Scientist: The surface this nanobody covers is a mostly helical patch on an ArsR/SmtB family transcription factor from Actinomycetes.

The target: MLGRARAGLLEALRSPATTTELARALGVTPSAVSQHLRVLREAGLAERERSGRHVVHGITALGTSLLA

The starting nanobody: QVQLVESGGGSVQAGGSLRLSCVASGDIPRIKLLGWFRQAPGKEREGVAALITVLGKAYYADSVKGRFTVSLDNAKNTVYLQMNSLKPEDTALYYCAAKTGRIKSLFSVEDFDYWGQGTQVTVSA

Backbone model:
């Protein structure tokens, strides 16, 4: 269950996005997105970068290869 | 610290099936990758299958695709390798392995942190 949700989030991260943008796109709460993003970052599948006042999330090279 | 214990090995004739089990204990939440490897006599240890726990997705070496299936029972902290249509060339010592932290590769021996002691699979013609 949670693995499918995280795989869907990883697909969305092919386009860099903020937590709020991802929550809106996936129809879930920002808190749920943040929890999934932390797990993906800990595994090395997602990364984040500060862009001004915002944090933008993206997929890593490894994450991309696993979605093929 | 993670401990891994394999079981379920044995002898079977070609065309047969076996299911291997690997029970994990210790720091389970940190496991990001579970792998099955095998080593035949005189050969290097090779990756057979991998499961990315946080995605619930499995990946296979070309030599076993369509014949082997990985599954996970989270309640028992057990990963399984179902091996169908077994061939003599599948004869090997099979190892369960785990990676904690950031995943680097799916099938490279040097990238896995924890290993079981192995369970023997023998497939006779």
């Amino acid at each position: 269950m949670l693995g499918r949700a995280r795989a869907g989030l990883l697909e969305a991260l092919r386009s860099p996005a903020t937590t709020t943008e991802l929550a809106r796109a996936l129809g879930v709460t920002p808190s749920a997105v943040s929890q999934h993003l932390r797990v993906l970052r800990e595994a090395g599948l997602a990364e984040r970068e500060r862009s001004g006042r915002h944090v933008v999330h993206g997929i890593t090279a490894l994450g991309t290869s696993l979605l093929a | 610290q993670v401990q891994l214990v394999e079981s379920g090995g044995g002898s079977v004739q070609a065309g047969g099936s076996l299911r291997l089990s690997c029970v994990a204990s210790g720091d389970i939440p940190r496991i990001k990758l579970l792998g099955w490897f095998r080593q035949a006599p005189g050969k290097e240890r090779e990756g057979v299958a991998a499961l990315i726990t946080v995605l619930g997705k499995a990946y296979y070496a070309d030599s076993v695709k369509g014949r082997f299936t990985v599954s996970l029972d989270n309640a028992k902290n057990t990963v399984y390798l179902q091996m169908n249509s077994l061939k003599p060339e599948d004869t090997a010592l099979y190892y369960c392995a785990a990676k904690t932290g950031r995943i680097k590769s799916l099938f490279s021996v040097e990238d896995f942190d924890y290993w079981g002691q192995g369970t023997q699979v023998t497939v006779s013609a």

Colleague: Every structure and binding effect here is computed rather than measured. Numbering runs sequentially along each chain, not by an antibody scheme. Each design builds on the best so far, the template.

Scientist: The binder's I52, in CDR2, rests against target L66. Is I52M a predicted upgrade or downgrade?

Colleague: A downgrade. Methionine still touches L66, so the contacts don't explain it; perhaps a branched, less flexible side chain fits better.

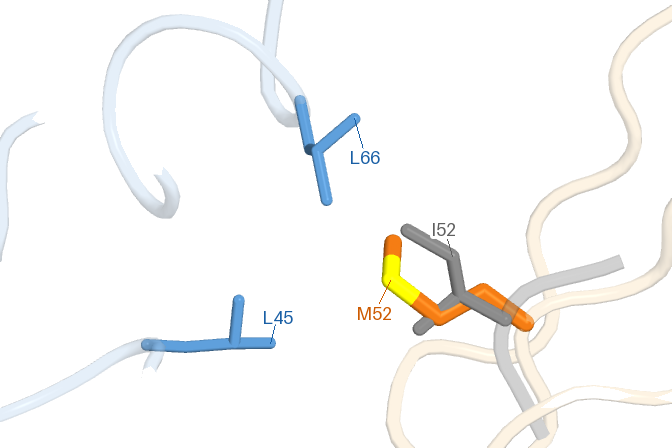
I52M beside target L45 and L66, with the old side chain gray, the new one orange and the target's residues blue. In every panel, a dashed line is a polar contact in that particular model; the discussion ignores those that don't recur across predictions.

Scientist: In CDR1, K32 forms a salt bridge with target E42 and touches A43. Assume K32F is introduced. Is binding predicted to drop?

Colleague: No, it's predicted to rise, and this becomes the template. The ring lies against E42 and A43, while binder R30 picks up a salt bridge to E42. The design seems to gain packing without giving up charge pairing.

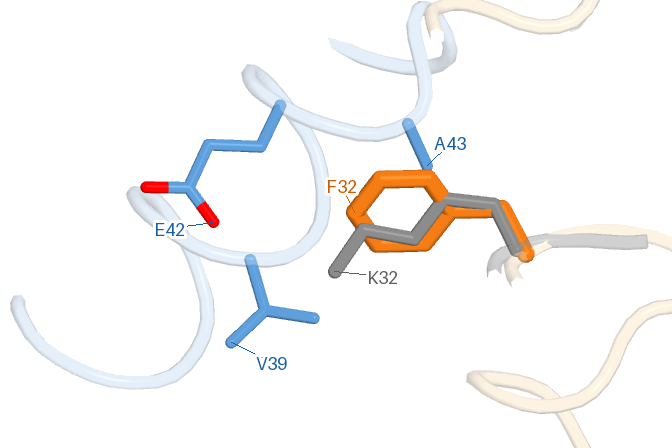
K32F with target V39, E42 and A43.

Scientist: Binder V54 hydrogen-bonds through its backbone to target R6 and touches V39. Binder L55 nestles among target R6, A7, L10 and L45, and CDR3's L106 meets target L66. Are V54K, L55F and L106I together a predicted improvement?

Colleague: No, a large step backward, with no reliable binding arrangement. A charge and a bulky ring may suit this largely nonpolar patch poorly, but no single change can be blamed.

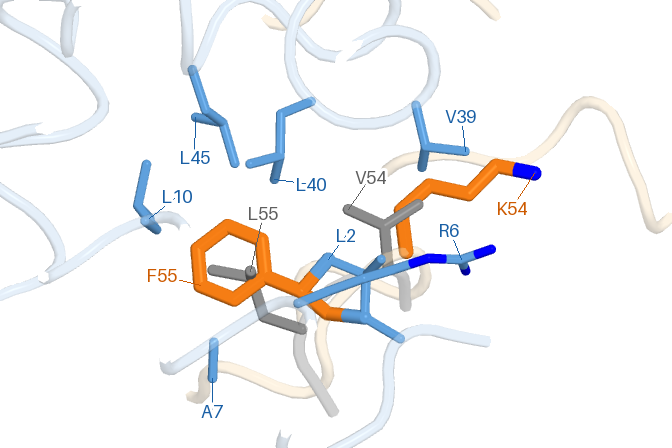
V54K and L55F among target R6, A7, L10, V39 and L45.

Scientist: Tell me what V54W alone, at that contact with target R6 and V39, does to predicted affinity.

Colleague: It lowers it sharply. Tryptophan keeps those contacts and reaches target H36 and L40, while binder F32 gains target V39 and binder K57 bonds to target L66's backbone. But binder L55 loses target R6 and L45, and binder R102 loses its hydrogen bond to target R41. The bulk probably displaces other parts of the interface.

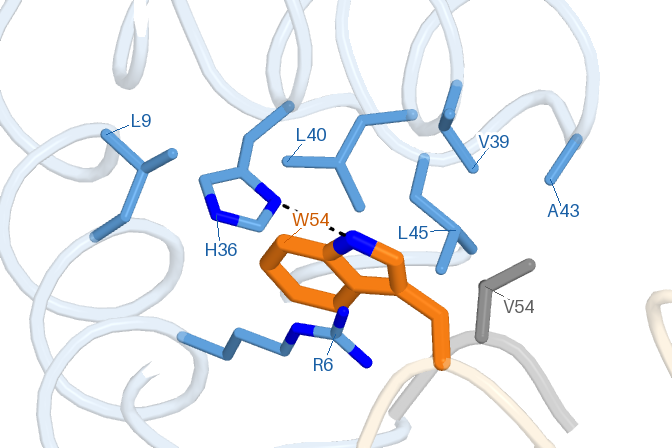
V54W with target R6, H36, V39 and L40.

Scientist: In CDR3, R102 bonds to target R41's backbone and touches G44. Binder I103 pairs backbones with target A43 and touches L62, while binder D113 has no lasting contact. With R102N, I103V and D113S, would the modelled hold be firmer?

Colleague: No, far weaker. V103 keeps isoleucine's contacts, but N102 trades arginine's for a backbone bond to target E42, and binder R30 loses its salt bridge. Those losses may matter, though the changes aren't separated.

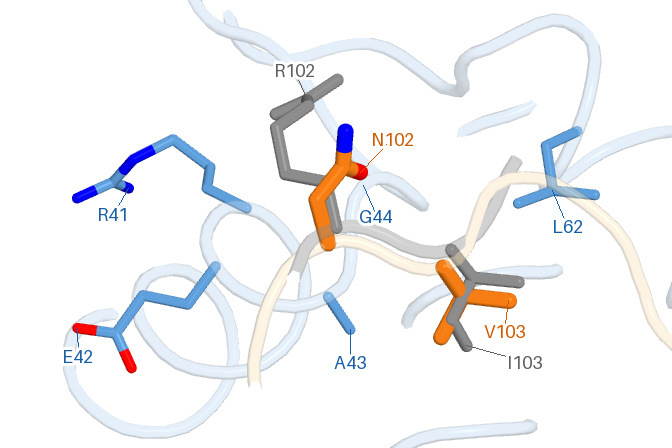
R102N and I103V with target R41, E42, A43, G44 and L62.

Scientist: True or false: I103P, at the binder's contact with target A43 and L62, changes predicted binding very little.

Colleague: False; it deteriorates badly, and no dependable complex emerges. Proline lacks an amide hydrogen and constrains the loop, which probably disrupts the backbone pairing with A43.

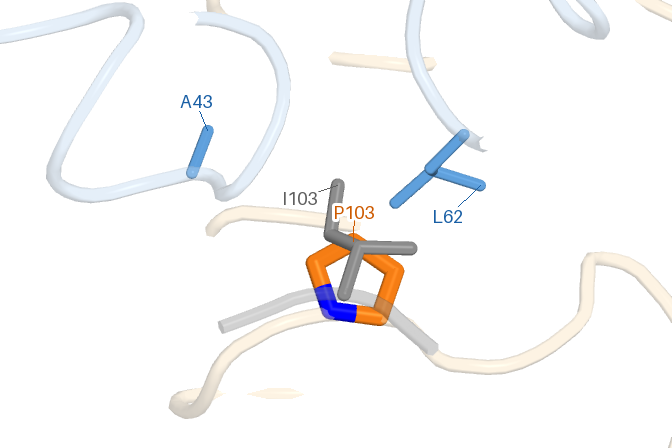
I103P beside target A43 and L62.

Scientist: Binder F32 covers target E42 and A43, binder V54 meets target R6 and V39, and CDR2's Y59 touches target L66 and bonds to its backbone. Are F32R, V54Y and Y59F together a predicted upgrade or downgrade?

Colleague: A severe downgrade, leaving the binder's placement uncertain. Crowding at 54, losing the ring at 32 or removing the hydroxyl at 59 could each contribute.

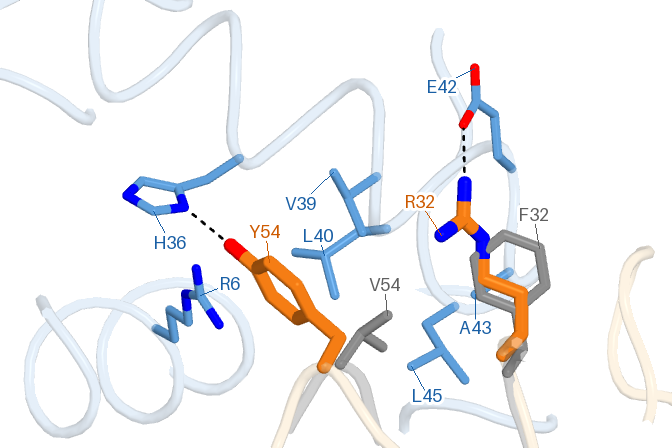
V54Y and F32R with target R6, V39, E42 and A43.

Scientist: Assume I52V shortens the binder's isoleucine against target L66. Is binding predicted to drop?

Colleague: No, it's predicted to rise, so I52V joins K32F in the template. Valine keeps the L66 contact, and binder L55 now reaches that leucine too. A smaller side chain may let the loop settle closer, which would also fit methionine's poorer showing.

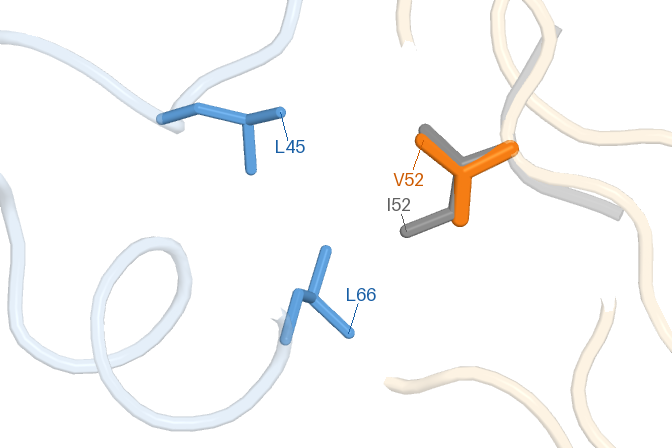
I52V beside target L45 and L66.

Scientist: CDR3's G101 only grazes target E42. Is G101T predicted to improve on the template?

Colleague: No, it's roughly equal, so glycine stays. Threonine also just brushes E42. Binder R30 loses its salt bridge there but escapes the nearby positive charge of target R38, and those effects may cancel.

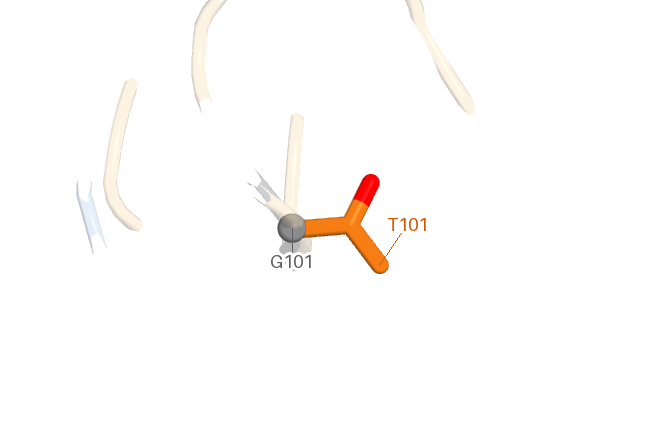
G101T, with no target residue close enough to be drawn.

Scientist: Binder I103 still pairs with target A43 and touches L62. Tell me what I103P does to predicted affinity on this template.

Colleague: It lowers it greatly. This time proline is modelled against A43, but both the backbone hydrogen bond and the L62 contact are gone. That supports the idea that this position anchors CDR3.

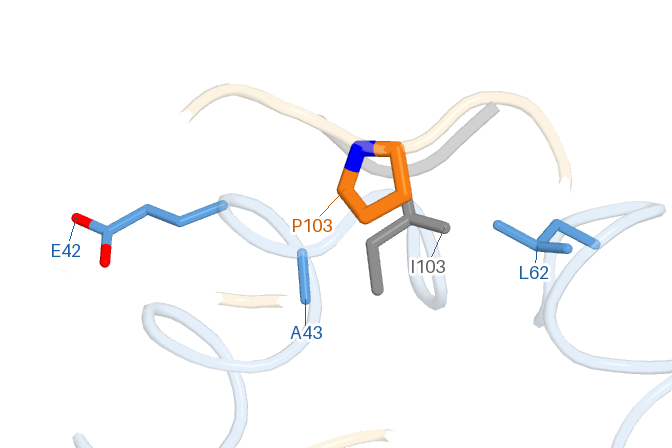
I103P with target E42, A43 and L62.

Scientist: Binder V54 leans on target V39 in this template. True or false: V54E changes predicted binding very little.

Colleague: False; it deteriorates steeply. Glutamate touches target V39 and R6, even forming a salt bridge with the arginine, but binder L55 loses its own R6 contact. The ion pair probably can't repay the cost of pulling a charge out of water and disturbing its neighbor.

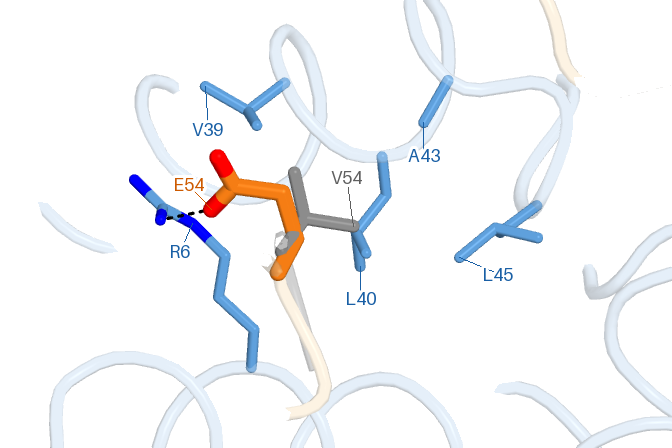
V54E with target R6, V39, L40 and L45.

Scientist: Binder L55 now contacts target R6, A7, L10, L45 and L66. With L55Q, would the binder be expected to hold on more firmly?

Colleague: No, much less firmly, and it finds no convincing position. Glutamine is similar in size, so the likely trouble is a polar amide among the target's leucines.

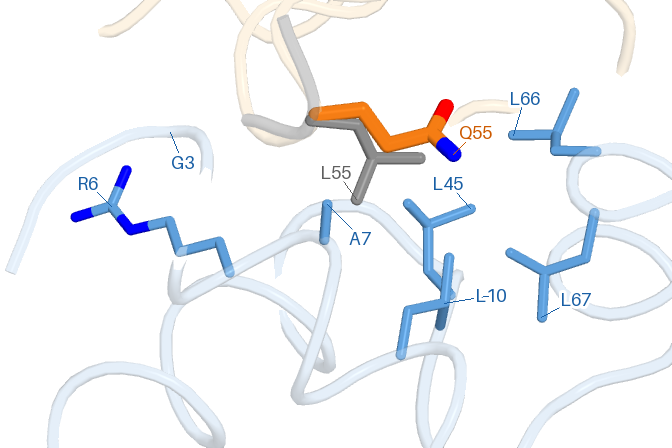
L55Q among target R6, A7, L10, L45 and L66.

Scientist: Binder F32 lies on target E42 and A43, binder R102 on target G44, and binder I103 on target A43 and L62. Are F32Y, R102N and I103P together a predicted upgrade or downgrade?

Colleague: A major downgrade. Tyrosine keeps the ring's contacts, asparagine merely skims target R41 through G44, and proline touches A43 and L62 without the backbone bond. Binder L55 also loses target L66. Proline is damaging alone, so this says little about the other two.

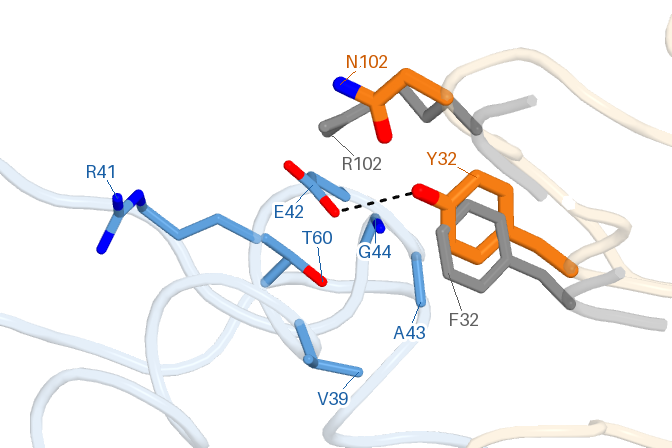
R102N and F32Y with target R41, E42, A43 and G44.

Scientist: Assume I103R replaces that same isoleucine against target A43 and L62. Is binding predicted to drop?

Colleague: Yes, a long way, with no trustworthy docking. Arginine could in principle make the backbone bond, so the side chain probably matters too: a long, charged one is a poor partner for L62.

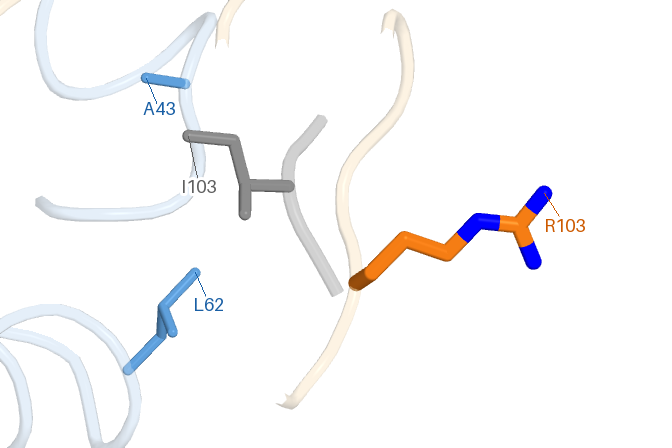
I103R beside target A43 and L62.

Scientist: CDR1's I28 has no stable contact, while CDR2's G56 and K57 lightly brush target G3 and L66, respectively. Are I28T, G56D and K57R together a predicted improvement?

Colleague: Yes, an improvement, and all three enter the template. R57 hydrogen-bonds to target L66's backbone, D56 grazes target M1 and G3, and T28 still makes no steady contact. Binder R30 also no longer sits near target R38. The added bond and reduced repulsion may help, but no one change can take the credit.

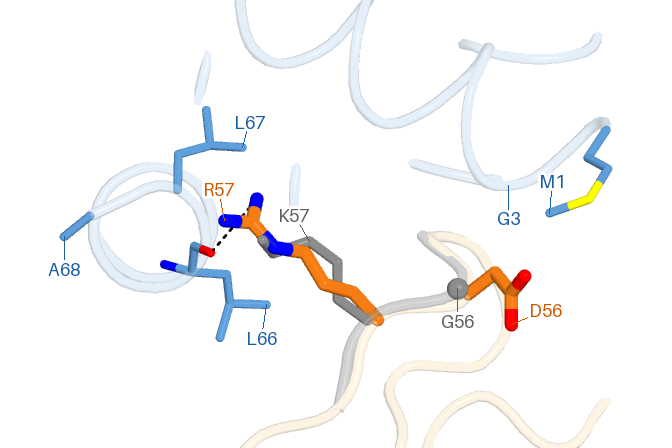
K57R and G56D with target M1, G3 and L66.

Scientist: Binder L55 still sits among target R6, A7, L10, L45 and L66. True or false: L55K changes predicted binding very little.

Colleague: False; it deteriorates drastically, and the complex can't be modelled with confidence. Lysine would put a positive charge among leucines and near R6. As with glutamine, the site appears to reject a polar tip.

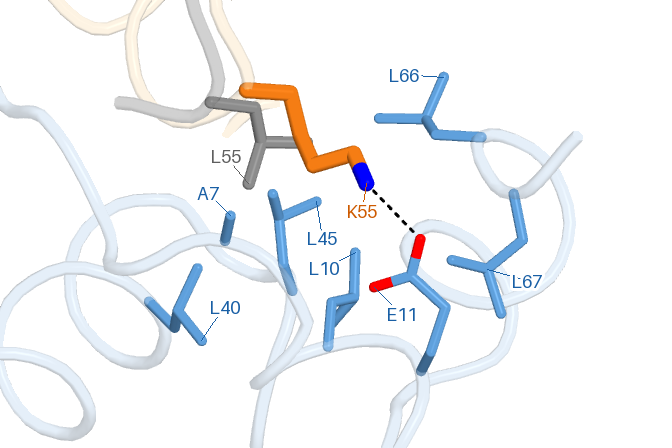
L55K among target A7, L10, L45 and L66.

Scientist: Binder I31 and T53 make no persistent contact, while F32 covers target E42 and A43. With I31V, F32K and T53V, would the predicted grip be firmer?

Colleague: No, far looser. Lysine touches both residues and restores its salt bridge to E42. Binder V54 gains target L40 but loses its backbone bond to target R6. This fits the earlier preference for phenylalanine, though the other two changes may also reshape the loops.

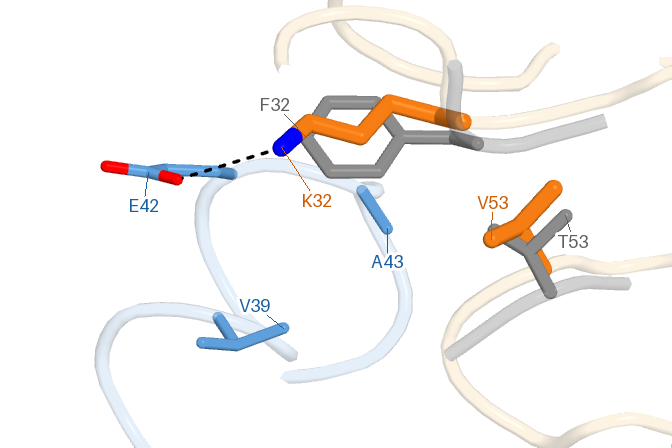
F32K and T53V with target V39, E42 and A43.

Scientist: CDR3's T100 has no regular contact with the target. Is T100R a predicted upgrade or downgrade?

Colleague: Neither; it's a sideways move, and the template stays. Arginine finds no steady partner either, which probably explains the indifference.

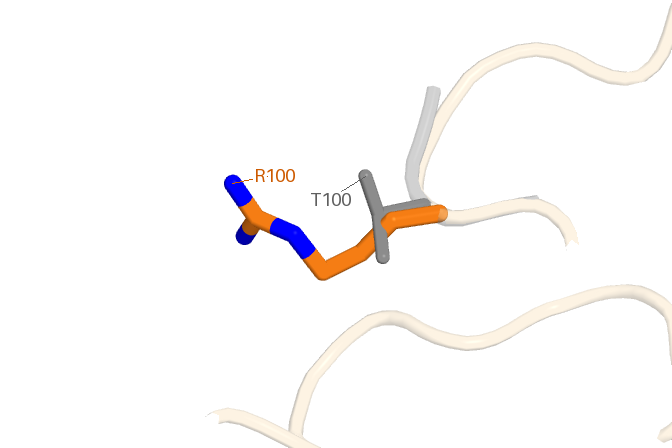
T100R, with no target residue near enough to be shown.

Scientist: Which design comes out best overall?

Colleague: The one carrying I28T, K32F, I52V, G56D and K57R. It's predicted to bind far better than the starting nanobody, with a confidently modelled interface.

Its sequence: QVQLVESGGGSVQAGGSLRLSCVASGDTPRIFLLGWFRQAPGKEREGVAALVTVLDRAYYADSVKGRFTVSLDNAKNTVYLQMNSLKPEDTALYYCAAKTGRIKSLFSVEDFDYWGQGTQVTVSA

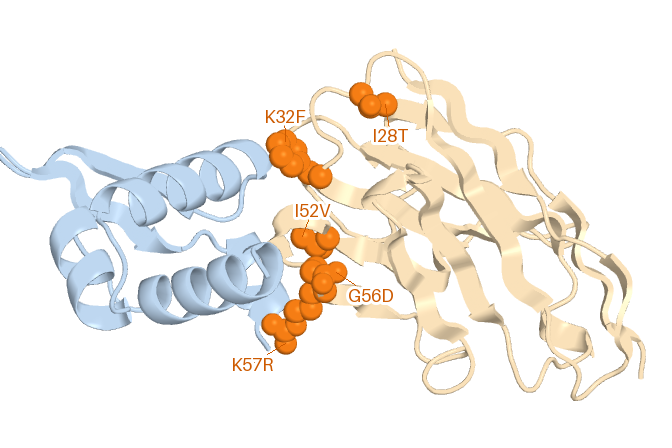
The whole final complex, with the target pale blue, the binder pale orange and side chains that differ from the start as orange spheres.

Scientist: So what does this target want from a binder?

Colleague: The predictions favor a compact, nonpolar CDR2: valine at 52 against target L66, valine at 54 against target V39 with its backbone bonded to R6, and leucine at 55 among target A7, L10, L45 and L66. Binder R57 and Y59 bond to target L66's backbone and binder L106 rests against that residue, though none of those three is changed alone.

Around target E42 and A43, they favor phenylalanine over lysine at binder position 32, and isoleucine at 103, pairing backbones with target A43 while touching L62. Binder R102 adds a bond to target R41's backbone.

They argue against methionine at 52, bulk or charge at 54, polar side chains at 55, and proline or arginine at 103. An extra contact or salt bridge is no guarantee of better predicted binding, especially when neighboring residues lose theirs.